# Mutating an antibody Fv against a RidA family protein from Agromyces tardus

The starting design is an antibody Fv that sits across a helix and the preceding loop of a RidA family protein from Agromyces tardus. The heavy chain covers the helix, and both chains meet the loop. All structures and outcomes here come from computational modelling, and none has been checked by experiment.

Target sequence: MGGQVPSPVGFPGDATVRRIADVTITIDTASVDEGGRFVHADDAVAQLCLALVRLEAELTARGLGLSDVVRMRVLAVDPNEAAELADLALERFQPIGAAPEIRCLHVGRMTSPGMLVALSADVTDTTLDREPDESDHEPKD

Starting design: VH: EVQLQQSGAELVKPGASVKLSCTASGFNFLLSFIHWVKQRPEQGLEWIGRIFIYINYIRYDPKFQGKATITADTSSNSAYLQVSSLTSEDTAVYYCARSPVYSTQMDYWGQGTSVTVSS VL: DIQMTQTTSSLSASLGDRVTISCRASQDIYGFLNWYQQKPDGTVKLLIYYADELESGVPSRFSGSGSGTDYSLTISNLEQEDVATYFCQQDFGGQYTFGGGTKLEIK

Co-folded model of the target and the binder:
Amino acid sequence: MGGQVPSPVGFPGDATVRRIADVTITIDTASVDEGGRFVHADDAVAQLCLALVRLEAELTARGLGLSDVVRMRVLAVDPNEAAELADLALERFQPIGAAPEIRCLHVGRMTSPGMLVALSADVTDTTLDREPDESDHEPKD
Amino acid sequence: EVQLQQSGAELVKPGASVKLSCTASGFNFLLSFIHWVKQRPEQGLEWIGRIFIYINYIRYDPKFQGKATITADTSSNSAYLQVSSLTSEDTAVYYCARSPVYSTQMDYWGQGTSVTVSS
Amino acid sequence: DIQMTQTTSSLSASLGDRVTISCRASQDIYGFLNWYQQKPDGTVKLLIYYADELESGVPSRFSGSGSGTDYSLTISNLEQEDVATYFCQQDFGGQYTFGGGTKLEIK
Repeated sequence: MGGQVPSPVGFPGDATVRRIADVTITIDTASVDEGGRFVHADDAVAQLCLALVRLEAELTARGLGLSDVVRMRVLAVDPNEAAELADLALERFQPIGAAPEIRCLHVGRMTSPGMLVALSADVTDTTLDREPDESDHEPKD
Repeated sequence: EVQLQQSGAELVKPGASVKLSCTASGFNFLLSFIHWVKQRPEQGLEWIGRIFIYINYIRYDPKFQGKATITADTSSNSAYLQVSSLTSEDTAVYYCARSPVYSTQMDYWGQGTSVTVSS
Repeated sequence: DIQMTQTTSSLSASLGDRVTISCRASQDIYGFLNWYQQKPDGTVKLLIYYADELESGVPSRFSGSGSGTDYSLTISNLEQEDVATYFCQQDFGGQYTFGGGTKLEIK
């Protein structure tokens, strides 16, 4: 069963898991300023916007971009806003041609008063797949 | 430099609508909030709502839901406020203002547009 | 829903005076309080955000303080250019609200 993803029928005891490509990292962001102060209390849209800006900044610092995000979880307190927040997050990716899986998760509360939303993104680090320039002479499979 | 240039004064009849503009320059319009604020004579300021341009998401104070419509046009770096079903209570100066994404405070304001609703 | 009250609607003072303008919220706003200056010509500028943070380019004679429900703006060494109306504004909740303003004049 080499090279297969886990079976959708879920066989007991025998699953094949394979590292397919890259190291996956998780980046968590929230509505904090450069000094670490939580800002935009009780304003879910502003919190989402800042968390997205911070996600992109963290990606850029690692030589990555929003196109390297494979999945994102929008953690939201208010279920009536949850779908709208997820739709807003998706709109950030559309102009760059990216299509990460975006889900909104309802949570009972956050760590700070007035915090309504946070982000958790799974990112594939594609910079580790590049061969050195001299790899032109290496055998190919 | 940062500028928010608003459209000129309006004299309008009750029951009509008015559309006000706010044209931005000198900053990243796409990564900003544009707010609208109403100031009636001898009364306090009222926050109407804001738009985050790049996501195209608009939030209104509930008192203005259905009364005010905020839109934007990125090709002209402009935000718009439409106020419908005008009454004398809509006579006011309307300001647009910007917030950077890192904050909620309105750090730059336009010059204001006077709207007078009279028969 | 959050009511902001500036009980002093008008204030007269002399050049060089130290002036304090008060602002009260109807509930705790956790320091999410801004101060704006509106000149007679209608020009509005941000002075203070997050209760006590001085906006870039604002003279240091302006300062903010307070917590909970009670906040104040202090202008030390009053100058002629400080003739304006001063508004407090809360941005804690999802509905921003302003105080009624305090008009400052020089005797």

Binder residues carry the prefix H: (heavy) or L: (light) and are numbered sequentially along each chain. Unprefixed residues, such as H40 and L50, belong to the target.

H:F33 rests on A46, while H:F52, H:I55 and H:Y57 of CDR-H2 cover V45, C49 and L88. H:Y54 hydrogen-bonds to R92, and H:R50 and H:R59 form salt bridges with D43. CDR-H3 spans H40, C49, L50 and V53. In the light chain, L:F32 lies against A41, and L:F92 against A41 and D42.

## H:Y57->F

Predicted affinity after H:Y57->F stands above that of the starting design. This CDR-H2 ring lies against V45 and L88 with or without its hydroxyl, so the contacts do not explain the gain. A plain phenyl ring may simply suit these aliphatic neighbours. The variant becomes the current lead.

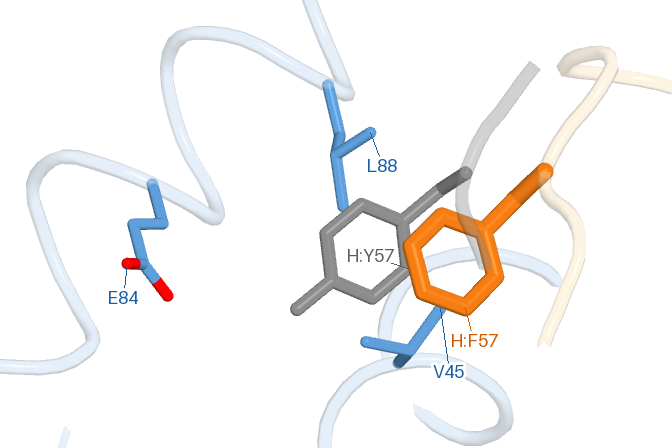
H:Y57->F beside V45, E84 and L88, with the old side chain in gray, the new one in orange and target residues in blue. These views use one predicted model apiece and draw its polar contacts as dashes; the discussion ignores those that don't recur across predictions.

## H:Y54->F + H:F57->I + H:Y102->I

With H:Y54->F + H:F57->I + H:Y102->I on the binder, predicted binding is far down against the current lead. The model cannot place this variant reliably, so only the old contacts offer clues.

In the lead, H:Y54 hydrogen-bonds to E56, R92 and the backbone of L52, which a phenylalanine side chain cannot do. The isoleucines replace rings that cover V45 and L88 (H:F57) and D33 and L50 (H:Y102). Losing the H:Y54 hydroxyl is a plausible cause, but it is not isolated. The lead stays.

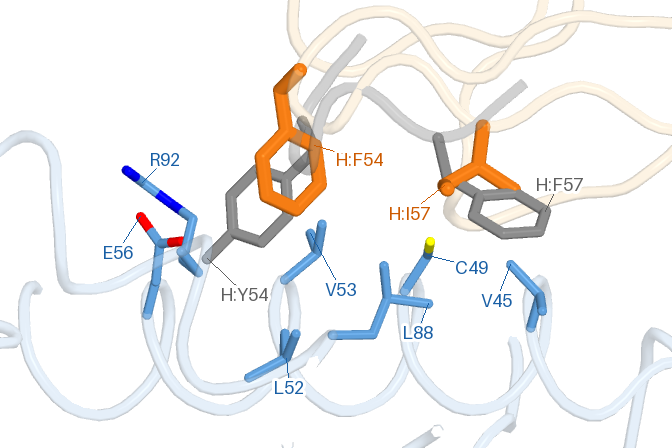
H:Y54->F + H:F57->I with target residues V45, C49, L52, V53, E56, L88 and R92.

## H:I55->L

The computed binding call for H:I55->L is a large loss against the current lead. Isoleucine contacts C49, and leucine also reaches R92. Next door, H:Y54 loses its hydrogen bond to the L52 backbone and its packing against L52 and V53. Moving the side chain's branch point seems to unsettle that tyrosine, at a cost that new contacts elsewhere do not repay. The mutation is dropped.

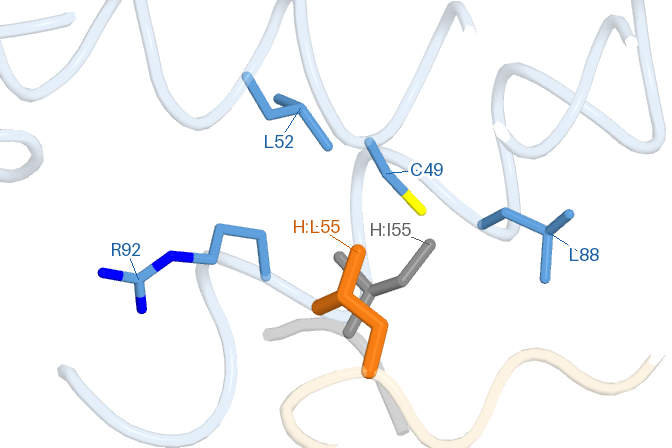
H:I55->L near C49, L52, L88 and R92 of the target.

## L:F32->Y

With L:F32->Y adopted, the target is expected to be held more tightly than by the current lead. The CDR-L1 ring stays against A41 and adds a hydrogen bond to its backbone. Loops often leave backbone groups free for a partner, and the hydroxyl probably takes advantage of this without sacrificing packing. The mutation joins H:Y57->F in the lead.

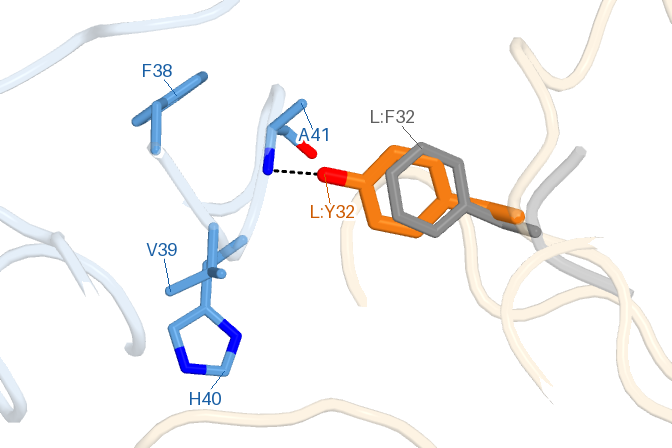
L:F32->Y beside target residues F38, V39, H40 and A41.

## H:F33->I + H:S103->G + L:G94->A

In this model, H:F33->I + H:S103->G + L:G94->A appears to leave the binder far worse at binding than the current lead. H:F33 packs against H40, which isoleucine only grazes. Position H:103 remains marginal, and L:A94 presses on D43 where glycine hardly reaches it.

L:Y32 and L:G93 both lose their hydrogen bonds to the A41 backbone, and H:F52 leaves V45. The added methyl group may displace the light chain from the target loop, although the three mutations cannot be separated here. None is kept.

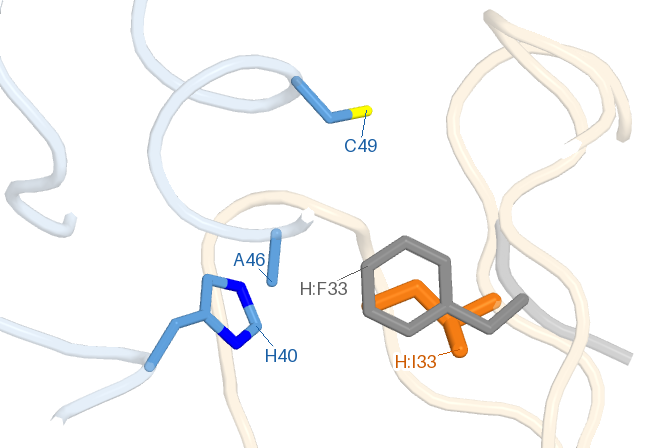
H:F33->I with target residues H40, A46 and C49.

## H:I55->L in the L:Y32 background

The H:I55->L variant is predicted to bind less tightly than the current lead, which now carries L:Y32. Here isoleucine only brushes V45, C49, L52, L88 and E91, while leucine again settles against C49 and R92. H:F33 gains A46, but H:F52 loses V45 and A46, and H:Y54 loses C49. Leucine appears to improve its own packing at its neighbours' expense, and the lead is unchanged.

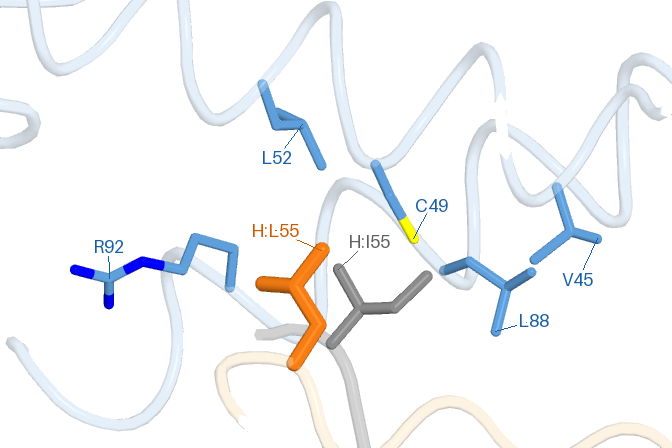
H:I55->L among target residues V45, C49, L52, L88 and R92.

## H:N56->D

Modelled affinity after H:N56->D falls far below that of the current lead. Neither side chain keeps a stable contact with the target, so direct contacts do not explain the result. Nearby, H:F52 comes away from V45 and A46, and H:Y54 from C49. The new negative charge may change the shape or placement of CDR-H2. Asparagine stays.

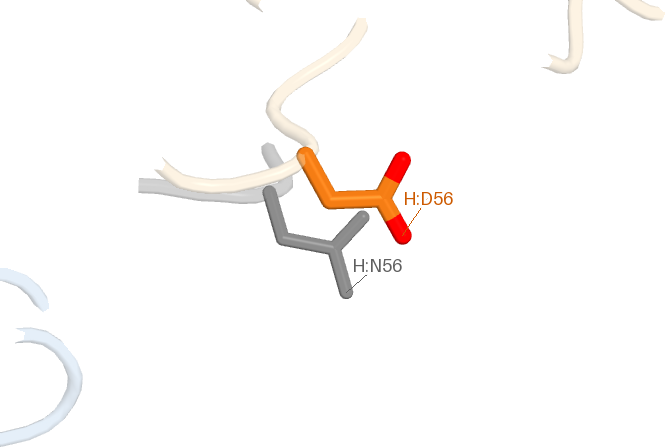
H:N56->D, with no target residue near enough to be drawn.

## H:F52->I + H:I55->L + L:F92->Y

H:F52->I + H:I55->L + L:F92->Y on the binder sends predicted binding up relative to the current lead. H:I52 covers V45, A46 and C49, as the larger ring does. H:L55 now lies against L48 and C49 instead of reaching toward R92. L:Y92 keeps the packing on A41 and D42 and adds a hydrogen bond to D42. Elsewhere, H:F33 gains A46 and H:V101 loses L50.

Since leucine alone is unfavorable beside H:F52, the smaller H:I52 may make room for it. The new hydrogen bond could also account for the gain. All three mutations pass into the lead.

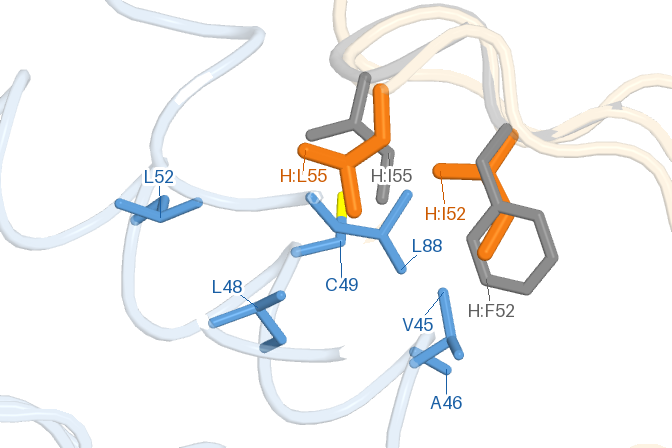
H:F52->I + H:I55->L with target residues V45, A46, L48, C49, L52 and L88.

## H:L30->T + H:F57->Y + H:S103->T

The computed call for H:L30->T + H:F57->Y + H:S103->T is essentially no change from the current lead. H:T30 gives up a faint contact with R92, H:T103 skims H40 as serine does, and H:Y57 retains V45 and L88. The earlier preference for phenylalanine at H:57 may depend on the background, or the other mutations may mask it. The lead is retained.

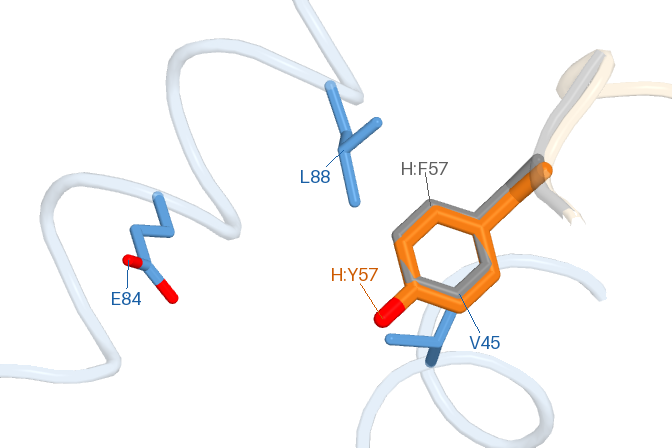
H:F57->Y beside target residues V45, E84 and L88.

## H:S103->G

Should H:S103->G be adopted, the target is expected to be held about as tightly as by the current lead. Both residues make only glancing contact with H40, which suggests that this CDR-H3 side chain contributes little. The lead keeps serine.

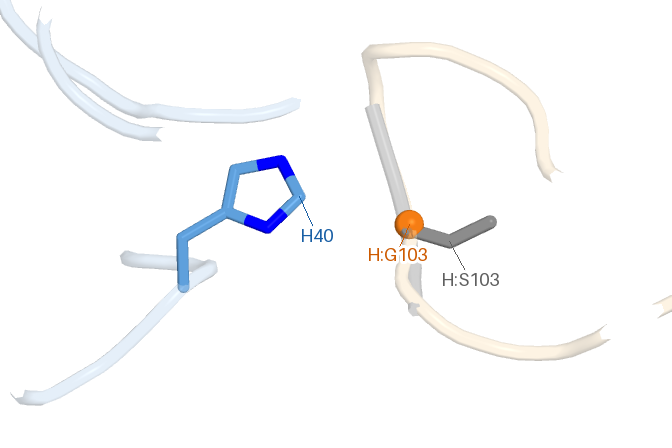
H:S103->G next to H40 of the target.

## H:F33->I + H:P100->S + H:S103->G

In the model, H:F33->I + H:P100->S + H:S103->G seems to leave binding no better or worse than in the current lead. Isoleucine gives up the ring's packing on H40 and A46, and neither residue at H:100 steadily engages the target. H:L55 loses L48, while H:Y102 picks up E34 and V53, perhaps in compensation.

H:F33->I + H:S103->G is tolerated here, which points to L:G94->A in the earlier large loss, though the background and H:100 also differ. The lead does not change.

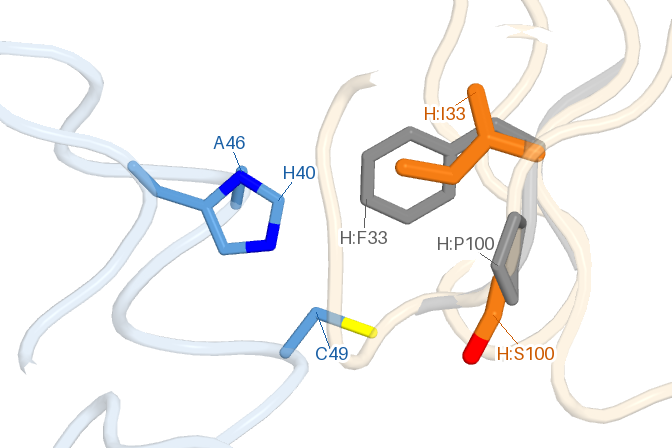
H:F33->I + H:P100->S with target residues H40, A46 and C49.

## H:R50->H + H:L55->F + L:Y50->F

The H:R50->H + H:L55->F + L:Y50->F variant is predicted to bind less tightly than the current lead. Histidine, shorter and mostly neutral, does not preserve the salt bridge to D43. H:F55 adds V45, L52 and L88 to leucine's contacts, and L:F50 packs against R37.

L:Y32 shifts its hydrogen bond from the A41 backbone to that of F38, and L:Y92 loses its bond to D42. The broader hydrophobic packing apparently cannot offset these polar changes, and the variant is set aside.

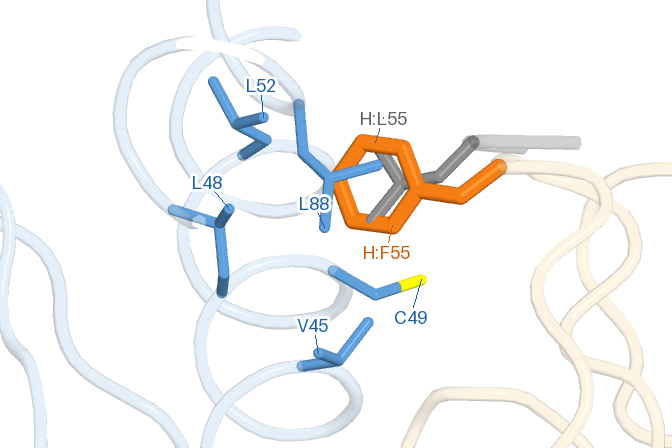
H:L55->F among target residues V45, L48, C49, L52 and L88.

## H:F57->M

Predicted affinity after H:F57->M stands roughly level with that of the current lead. Methionine covers V45 and L88 as phenylalanine does, although H:L55 slips off L48. A flexible hydrophobic chain seems able to stand in for the ring. The lead keeps H:F57.

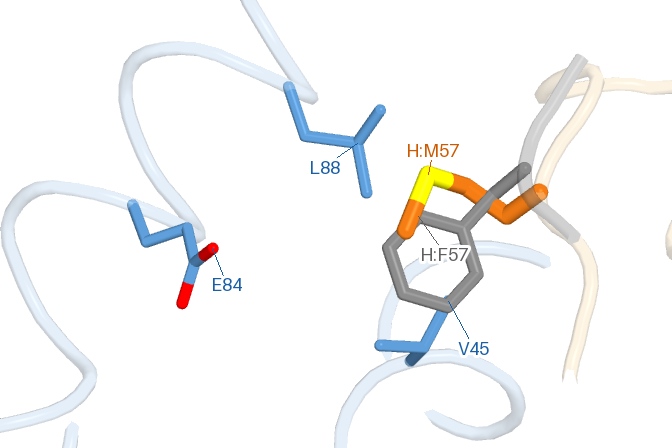
H:F57->M near V45, E84 and L88 of the target.

## H:F33->H + H:L55->M + L:G93->H

With H:F33->H + H:L55->M + L:G93->H on the binder, modelled binding is down against the current lead. H:H33 only skims the surface that phenylalanine packs against, while H:M55 spreads across V45, L48, C49, L52 and L88. L:H93 lacks glycine's backbone-to-backbone hydrogen bond with A41.

Again L:Y32 moves from A41 to F38, and L:Y92 loses its bond to D42. A bulky residue at L:93 may prevent close approach to the loop. However, the same shift also accompanies H:F55, so the change at H:55 could contribute. The variant is not kept.

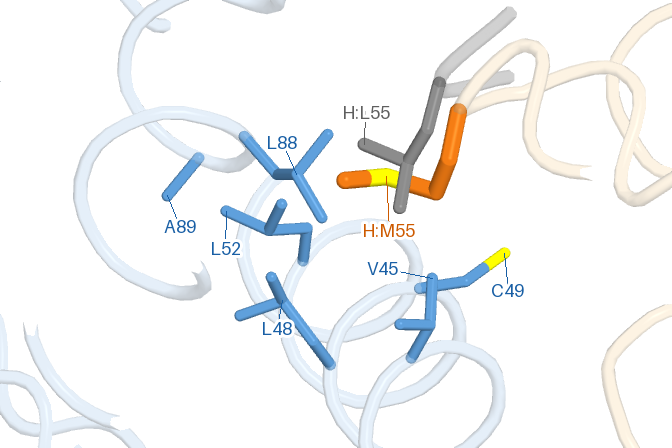
H:L55->M with target residues V45, L48, C49, L52, L88 and A89.

## The final design

The overall best design carries H:F52->I + H:I55->L + H:Y57->F + L:F32->Y + L:F92->Y. It is predicted to bind far better than the starting design, and its interface is modelled with confidence.

Final design: VH: EVQLQQSGAELVKPGASVKLSCTASGFNFLLSFIHWVKQRPEQGLEWIGRIIIYLNFIRYDPKFQGKATITADTSSNSAYLQVSSLTSEDTAVYYCARSPVYSTQMDYWGQGTSVTVSS VL: DIQMTQTTSSLSASLGDRVTISCRASQDIYGYLNWYQQKPDGTVKLLIYYADELESGVPSRFSGSGSGTDYSLTISNLEQEDVATYFCQQDYGGQYTFGGGTKLEIK

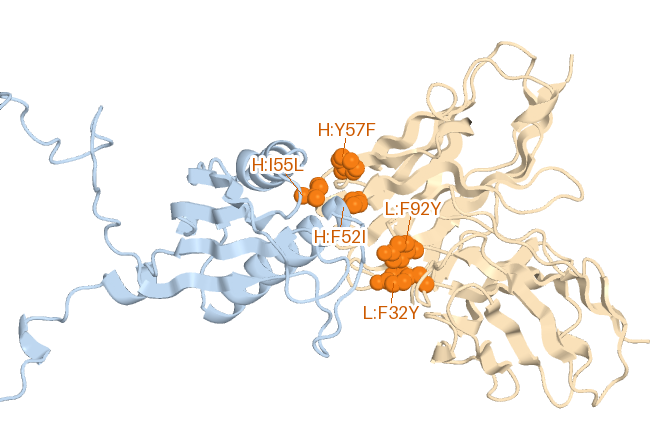
The whole final complex, with the target in pale blue, the binder in pale orange and side chains that differ from the start as orange spheres.

## What this target wants from a binder

On the helical surface, the predictions favor hydrophobic side chains that fit together: H:I52 with H:L55 over V45, A46, L48 and C49, and phenylalanine or methionine at H:57 against V45 and L88. H:V101 and H:Y102 extend this cover to V53 and L50. At its polar edge, the favored design keeps H:Y54 hydrogen-bonded to E56 and R92.

Along the loop, the predictions favor well-placed polar groups. Tyrosine at L:32 bonds to the A41 backbone, and its benefit is seen in isolation. The best design also pairs L:Y92 with D42, H:R50 with D43, L:E53 with R37 and the L:G93 backbone with A41.

The predictions disfavor aspartate at H:56 and leucine at H:55 beside H:F52. On weaker evidence from combined mutations, they also argue against replacing H:R50, H:Y54 or the glycines at L:93 and L:94. Wider packing at H:55 brings no predicted gain in variants that disturb the polar contacts along the loop.